The target is the B5 domain of the phenylalanine--tRNA ligase beta subunit from Anaeromyxobacter dehalogenans. The site is a mostly helical surface, where valines lie among charged side chains, with loops at its edges.

Target sequence: VASPEVRMRWDRPAQVLGMPVSREDARRILLSLGFEERASDGDAVSFGVPSWRVDVSIEEDLVEEIVRTLGYDAIPE

The starting design, a 92-residue helical minibinder: MSRILALLRNFVNQFEGSDSVDESKLLVRLLIFNFRNMVKSNIKIDYELAKKLVRAAIEISKKKIEKFGSEFKYYEDELKKALKEIEEKEKQ

Predicted structure:
């Protein structure tokens, strides 16, 4: 069975966090957690979900991983 | 105001304004996570602001129960636990 994909808009992590999040940082974080980058259509990207992440099925789940990883240290003063 | 409290205030505002069940779950989980991290940290906490923010999140979660259902009762309870942790740390 092909691994499931989840589509995420590139601007959603920044919108939730309230500060800029580069595509490079978002990609790096998800790749480091075992997600696999798939198709991109300019303003969104699909990621393959690792088989052990049964808790990840929607855009908000990817956003949560990115925002939690960036967290406290990403906020400007 | 500390960076963590600024983040928490931002999440509270988005939580209040969201009409999406999935976005609301994201935001309240981020709130719980960051309130708990703040309590565990060694930073100086503005307790009046912290309590104000967690109490606001609790009241919003009650509205989410009415709008989206009992799933948000779990999050309300987790926020109440976070409030107690803040209050206990304040006493120390």
């Amino acid at each position: 069975v092909a691994s499931p994909e989840v589509r995420m808009r590139w601007d959603r992590p920044a919108q939730v966090l309230g500060m800029p999040v580069s595509r490079e940082d978002a990609r790096r974080i998800l790749l480091s957690l075992g997600f696999e980058e798939r198709a991109s259509d300019g303003d969104a990207v699909s990621f393959g979900v690792p088989s052990w992440r049964v808790d990840v099925s929607i855009e908000e789940d990817l956003v949560e991983e990115i925002v939690r990883t960036l967290g406290y240290d990403a906020i400007p003063e | 105001m500390s960076r963590i409290l600024a983040l928490l205030r931002n999440f509270v505002n988005q939580f209040e304004g969201s009409d999406s069940v999935d976005e609301s779950k994201l935001l309240v989980r981020l709130l719980i996570f960051n309130f708990r991290n703040m309590v565990k940290s060694n930073i100086k906490i503005d307790y009046e602001l912290a309590k104000k923010l967690v109490r606001a999140a609790i009241e919003i979660s009650k509205k989410k129960i009415e709008k989206f259902g009992s799933e948000f009762k779990y999050y309300e309870d987790e926020l109440k636990k976070a409030l107690k942790e803040i209050e206990e740390k304040e006493k120390q």

Every structure and outcome here comes from computational prediction, and none has been measured. Each trial mutates the best design so far, the incumbent, and is compared with it.

Q: Trial 1 is F11M+L26Y. Binder Phe11, in helix 1, rests on target Val16 and Val67, and binder Leu26, in helix 2, meets target Val16, Glu60, Val63 and Glu64. What happens when both change shape?

A: Computed binding goes down sharply, and the starting design stays. The binder can no longer be placed reliably. Tyrosine may be too bulky, or methionine may cover the valines less well than a ring.

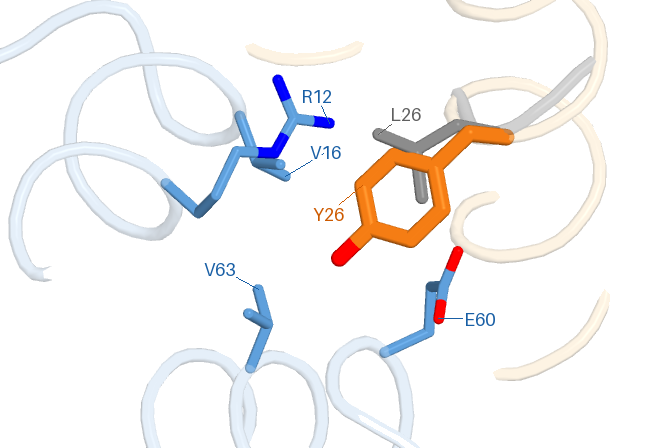
L26Y near target Arg12, Val16, Glu60 and Val63, with the old binder overlaid on the new pose (old side chain gray, new orange, target residues blue). Throughout, dashed lines are the polar contacts of just the one model drawn; some don't hold up in repeat predictions, and the text doesn't count them.

Q: In helix 1, binder Arg3 grazes target Asp73 and Pro76, while binder Gln14 hydrogen-bonds to the backbone of target Val16. How does trial 2, R3I+Q14L, fare?

A: It scores far below the incumbent, and its position on the target is uncertain. Leucine's side chain cannot supply that hydrogen bond, a plausible cause, though the mutations are not tested separately.

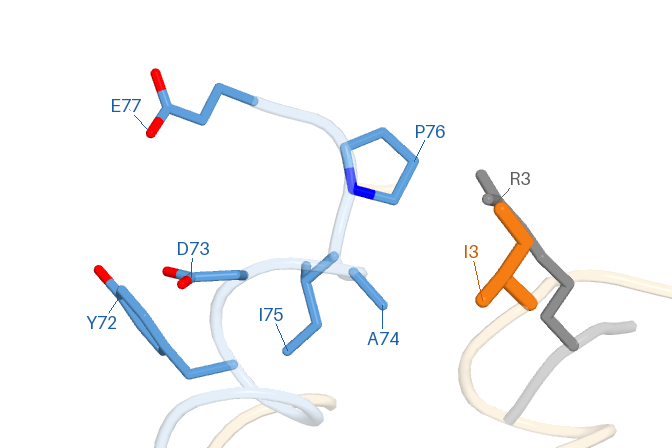
R3I beside the target stretch from Tyr72 to Glu77.

Q: Trial 3 is F33Y+N34K+I43A+L49E. Binder Phe33, in helix 2, lies against target Arg68; binder Asn34, Ile43 and Leu49 have no lasting target contact. What would you expect?

A: The result is a large predicted loss. There is no dependable complex to explain it, although Lys34 might be repelled by target Arg68, or the other mutations might unsettle the fold.

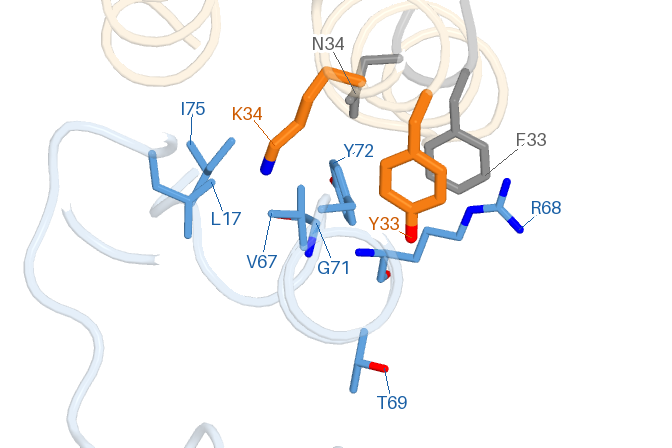
F33Y and N34K with target residues including Val67, Arg68, Gly71 and Tyr72.

Q: Binder Leu27 only brushes target Val16, and binder Asn34 has no regular partner on the target. What does trial 4, L27F+N34F, do by putting rings at these helix 2 positions?

A: Predicted binding is greatly improved, and this design becomes the incumbent. Phe27 sits against target Val16, and Phe34 covers target Arg68 and Gly71, although binder Leu26 loses target Val63. Glycine leaves room for a ring and arginine offers a nonpolar stem, so extra buried surface probably explains the pair's effect.

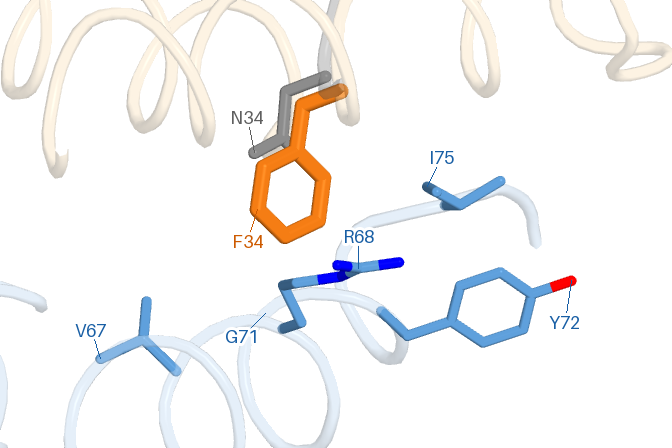
N34F with target Val67, Arg68, Gly71, Tyr72 and Ile75.

Q: Trial 5, S20T+I43L, changes the binder's loops. Ser20 makes no consistent target contact, and Ile43 rests on target Pro76. Do these small swaps matter?

A: Predicted binding is essentially unchanged, and neither is kept. Thr20 stays off the target and Leu43 only skims target Ile75 and Pro76, suggesting that close packing here contributes little.

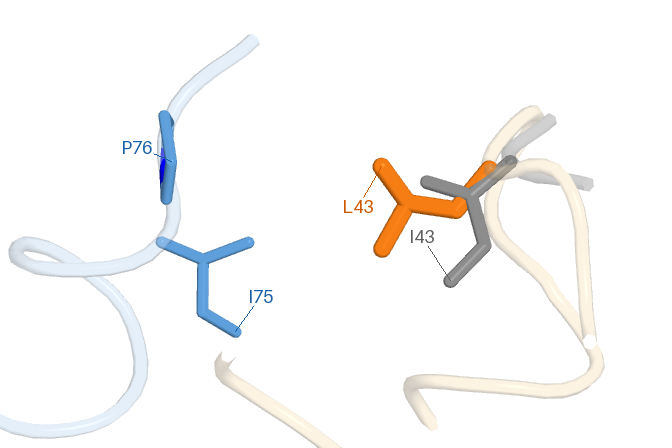
I43L beside target Ile75 and Pro76.

Q: In helix 2, binder Arg29 forms salt bridges with target Asp61 and Glu64, and binder Phe33 leans on target Arg68. What follows from R29M+F33D in trial 6?

A: This is a much poorer predicted binder. Asp33 does gain a salt bridge to target Arg68 and a hydrogen bond to target Tyr72, but Met29 hardly reaches target Glu64, and binder Phe11 loses target Val16. The new polar contacts apparently cannot repay the lost charge pairing and packing.

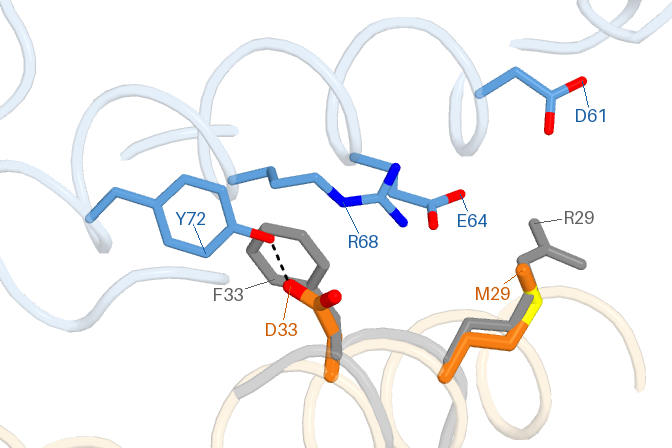
R29M and F33D with target Asp61, Glu64, Arg68 and Tyr72.

Q: Trial 7 is N10V+F27W. Binder Asn10, in helix 1, hydrogen-bonds to the target backbone at Val16 and Leu17, and binder Phe27 touches the same valine. Which way does the prediction move?

A: Computed binding goes down steeply, with no trustworthy placement. Valine has no amide for those hydrogen bonds, and tryptophan may crowd the interface; either could be responsible.

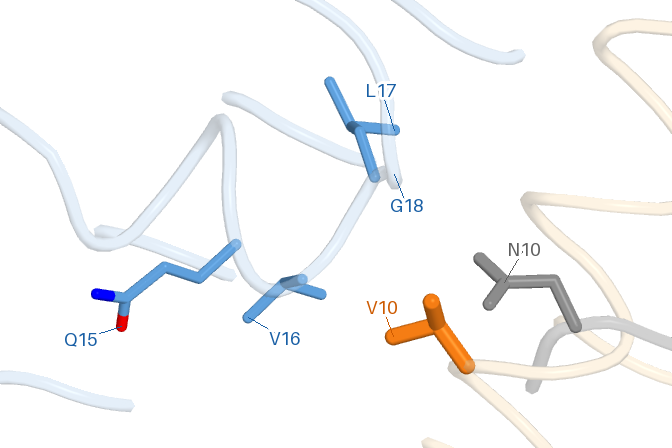
N10V beside target Gln15, Val16, Leu17 and Gly18.

Q: What about trial 8, N10M+L30Q? It replaces the same backbone-bonding asparagine along with binder Leu30, which sits in helix 2 against target Val67 and Arg68.

A: It brings a heavy predicted loss and no settled complex. A nonpolar side chain now occupies a hydrogen-bonding position and a polar one a packing position, so both are plausibly mismatched.

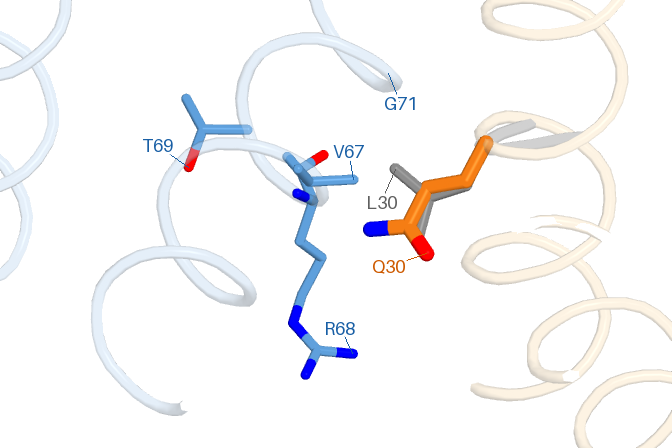
L30Q near target Val67, Arg68, Thr69 and Gly71, with the old binder overlaid on the new pose.

Q: Binder Phe33 contacts target Arg68, and binder Ile43 contacts target Pro76. Where does trial 9, F33H+I43L, land?

A: It scores about level with the incumbent, which stays. His33 still lies against target Arg68, and Leu43 meets target Ile75 and Pro76. A smaller, more polar ring seems able to do the job at position 33.

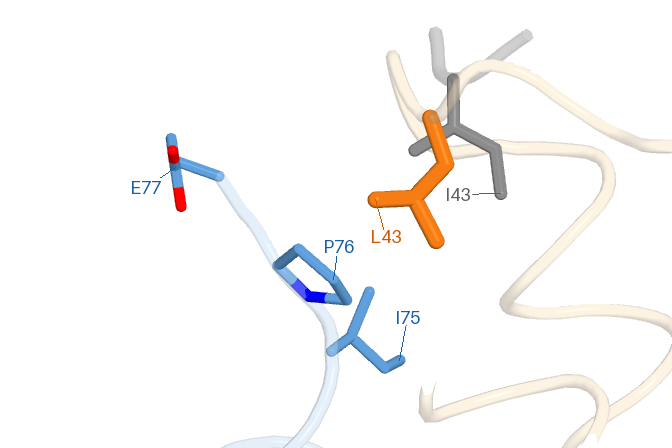
I43L with target Ile75, Pro76 and Glu77.

Q: Trial 10, I4W+F33Y, enlarges binder Ile4, which meets target Ile75 from helix 1, and binder Phe33, beside target Arg68. What does the added bulk do?

A: Computed binding holds roughly steady, and the mutations are dropped. Trp4 and Tyr33 keep the same partners, so both positions appear to have spare room without rewarding its use. This also makes F33Y a less likely culprit in trial 3.

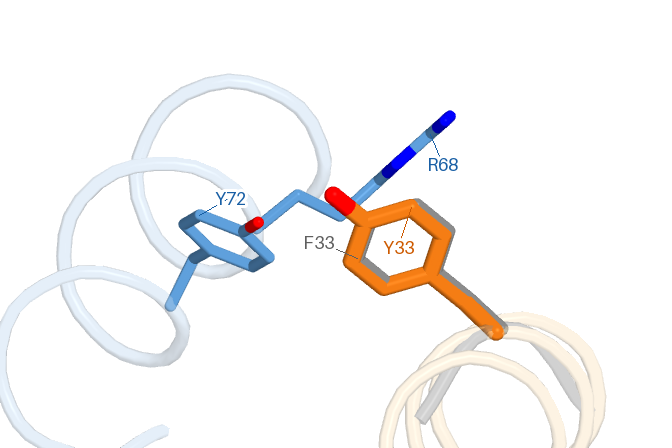
F33Y beside target Arg68 and Tyr72.

Q: Binder Ile4 touches target Ile75, and binder Asn10 bonds to the backbone of target Val16 and Leu17. How does leucine serve at both, as I4L+N10L in trial 11?

A: Predicted binding is greatly reduced. Leu4 retains target Ile75, but Leu10 merely grazes target Val16, Leu17 and Gly18, and binder Gln14 also loses its hydrogen bond to target Val16. The missing backbone bonds are the likeliest cause.

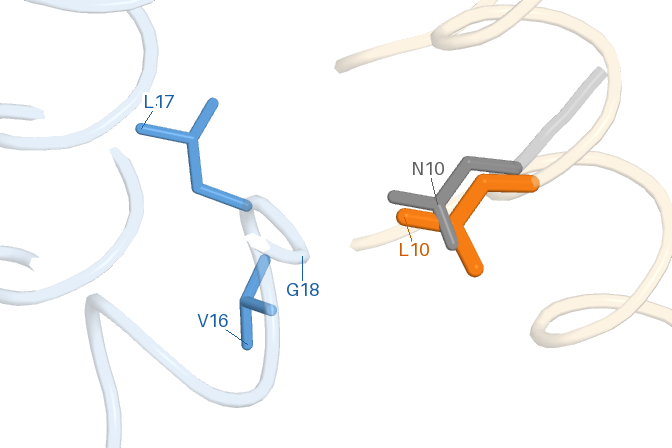
N10L with target Val16, Leu17 and Gly18.

Q: Trial 12 is L26N+S41T. Binder Leu26 nestles among target Val16, Glu60 and Glu64, while Ser41, in a binder loop, lightly touches target Ile75 and Pro76. What is your guess?

A: The design scores far below the incumbent and finds no reliable seat on the target. Leucine probably shields the valine and the glutamates' carbon stems, which polar asparagine would do poorly, though S41T may contribute.

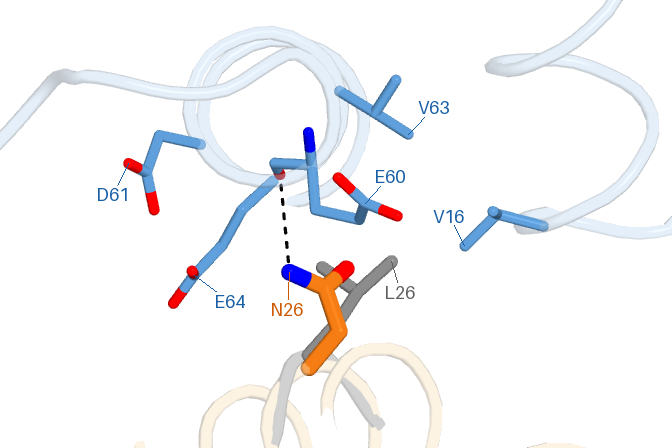
L26N among target Val16, Glu60, Asp61, Val63 and Glu64.

Q: Trial 13 is R3I+E16K+N37V+D77E. Binder Arg3 skims target Ala74 and Glu77, and binder Asn37, in helix 2, skims target Tyr72 and Ile75. The binder's Glu16 and Asp77 lie off the interface. How does the combination do?

A: Computed binding goes up, and all four mutations are carried forward. Ile3 now presses on target Ile75 and Val37 on target Tyr72. Turning glancing polar contacts into nonpolar packing is a likely reason, though no mutation is isolated. With R3I tolerated here, suspicion for trial 2 falls more on Q14L.

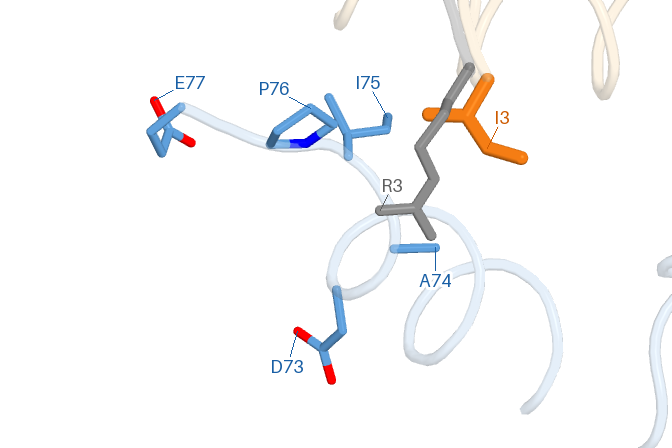
R3I beside the target stretch from Asp73 to Glu77.

Q: Binder Leu7 meets target Gly71; binder Asp22 meets target Ile58 and the like-charged Glu60; binder Leu30 and Phe33 meet target Val67 and Arg68, respectively. What comes of trial 14, L7R+D22K+L30K+F33Q?

A: A large predicted loss follows, leaving the binder's placement unresolved. Lys22 might relieve repulsion, but replacing three nonpolar interface residues with charged or polar ones probably outweighs any benefit.

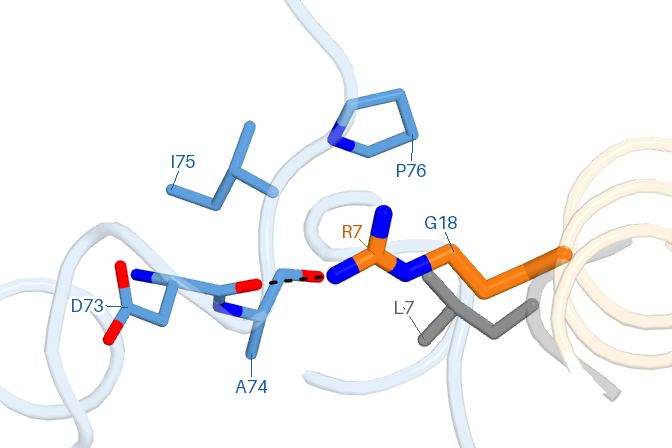
L7R near target Gly18, Asp73, Ala74, Ile75 and Pro76, with the old binder overlaid on the new pose.

Q: Trial 15 is S18A+F34N+K52E+V54A. Binder Phe34 covers target Arg68, Gly71 and Ile75, whereas binder Ser18, Lys52 and Val54 have no persistent target contact. How does it compare?

A: It is a far poorer predicted binder. Asn34 does not engage the target, and binder Leu7 loses target Gly71, among other shifts. Together with trial 4, this suggests that the ring at 34 is an anchor, although other mutations accompany it both times.

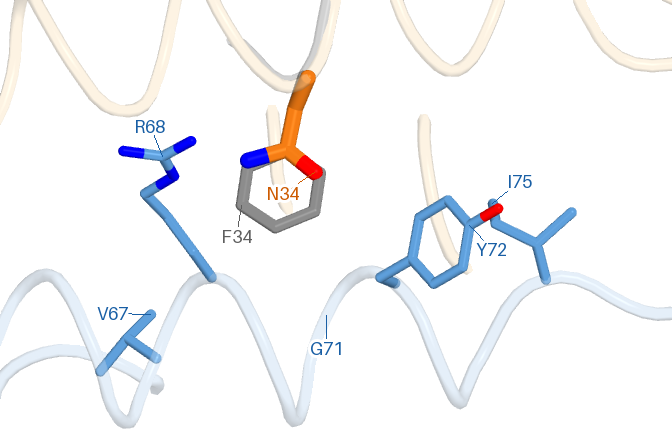
F34N with target Val67, Arg68, Gly71, Tyr72 and Ile75.

Q: Binder Asn10 holds the backbone of target Val16 and Leu17, and binder Phe27 rests on that valine. What does N10F+F27Y do in trial 16?

A: Predicted binding is reduced. Phe10 lies against target Leu17 and Gly18, and Tyr27 keeps target Val16, but binder Phe11 loses target Val67 and binder Gln14 its bond to target Gln15. Ring packing may partly offset the missing hydrogen bonds, since this drop is milder than in the other Asn10 trials.

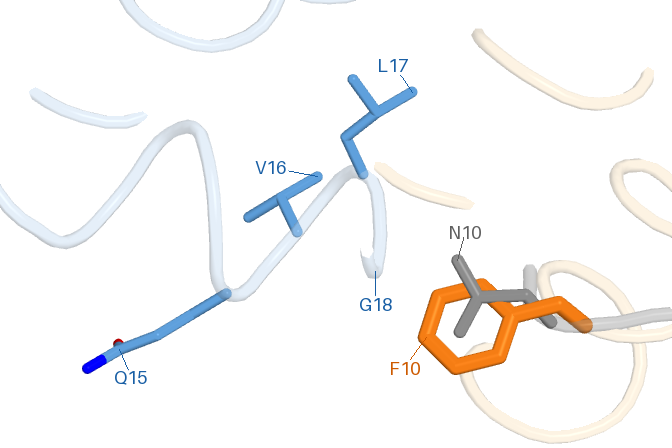
N10F beside target Gln15, Val16, Leu17 and Gly18.

Q: Trial 17 is N13D+K16E+F33H+K63I. Of these binder residues, only Phe33 consistently touches the target, at Arg68. What would you predict?

A: It scores below the incumbent. His33 keeps target Arg68, while nearby packing shifts and binder Phe34 loses target Ile75. Histidine is tolerated in trial 9, so the other mutations may matter more, perhaps by making the binder more negative against a partly acidic site. The contacts do not settle it.

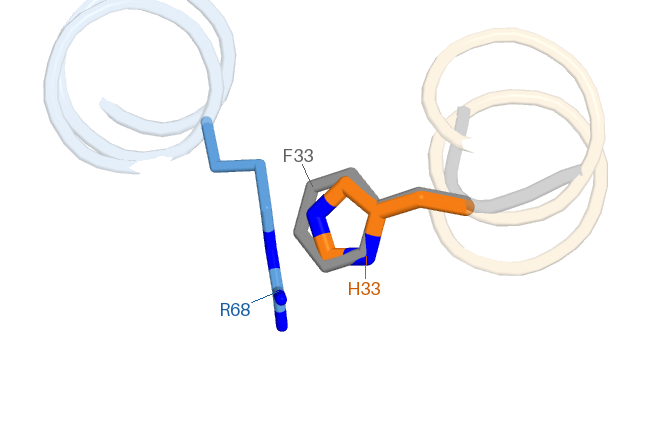
F33H beside target Arg68.

Q: Binder Lys25 and Met38 both sit in helix 2 without sustained target contact. What is the effect of trial 18, K25R+M38L?

A: There is a slight predicted gain, and both are kept. Neither new residue engages the target, though binder Leu7 now reaches target Ile75. A subtle adjustment of the helices is possible, but the contacts offer no clear explanation.

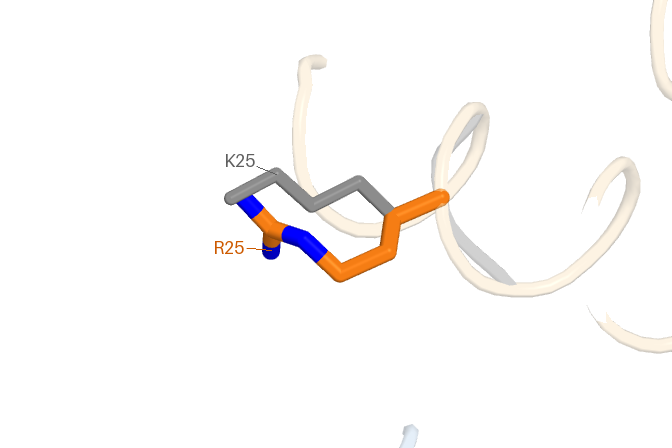
K25R, with no target residue near enough to be drawn.

The best design, from trial 18, carries R3I+E16K+K25R+L27F+N34F+N37V+M38L+D77E. It is a far better predicted binder than the start, with a confidently modelled interface.

Its sequence: MSIILALLRNFVNQFKGSDSVDESRLFVRLLIFFFRVLVKSNIKIDYELAKKLVRAAIEISKKKIEKFGSEFKYYEEELKKALKEIEEKEKQ

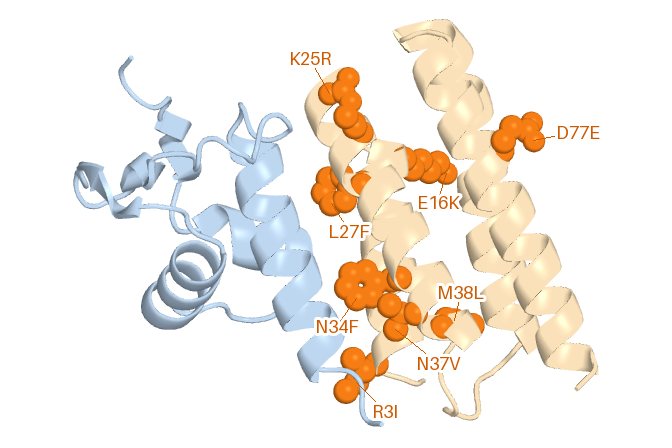
The whole final complex, with the target pale blue, the binder pale orange and side chains that differ from the start as orange spheres.

The predictions favor a binder that combines hydrogen bonds to the target backbone with broad nonpolar packing. Binder Asn10 and Gln14 supply amides for the backbone of target Gln15 to Leu17. Binder Phe11, Leu26, Phe27 and Leu30 cover the patch around target Val16 and Val67. Rings at binder positions 33 and 34 lie along target Arg68, with Phe34 also reaching target Gly71 and Ile75. Nonpolar residues at binder positions 3, 4, 7 and 37 extend the packing across target Gly71 to Ile75, while binder Glu23 and Arg29 pair with target Arg12 and Glu64, respectively.

The predictions allow some freedom in the ring at binder position 33 and the nonpolar residues at 4 and 43. They disfavor designs that replace the amides with nonpolar side chains, put polar or charged residues at 26, 30 or 34, or give up Arg29 together with the ring at 33. Since every trial combines mutations, each of these preferences remains an inference.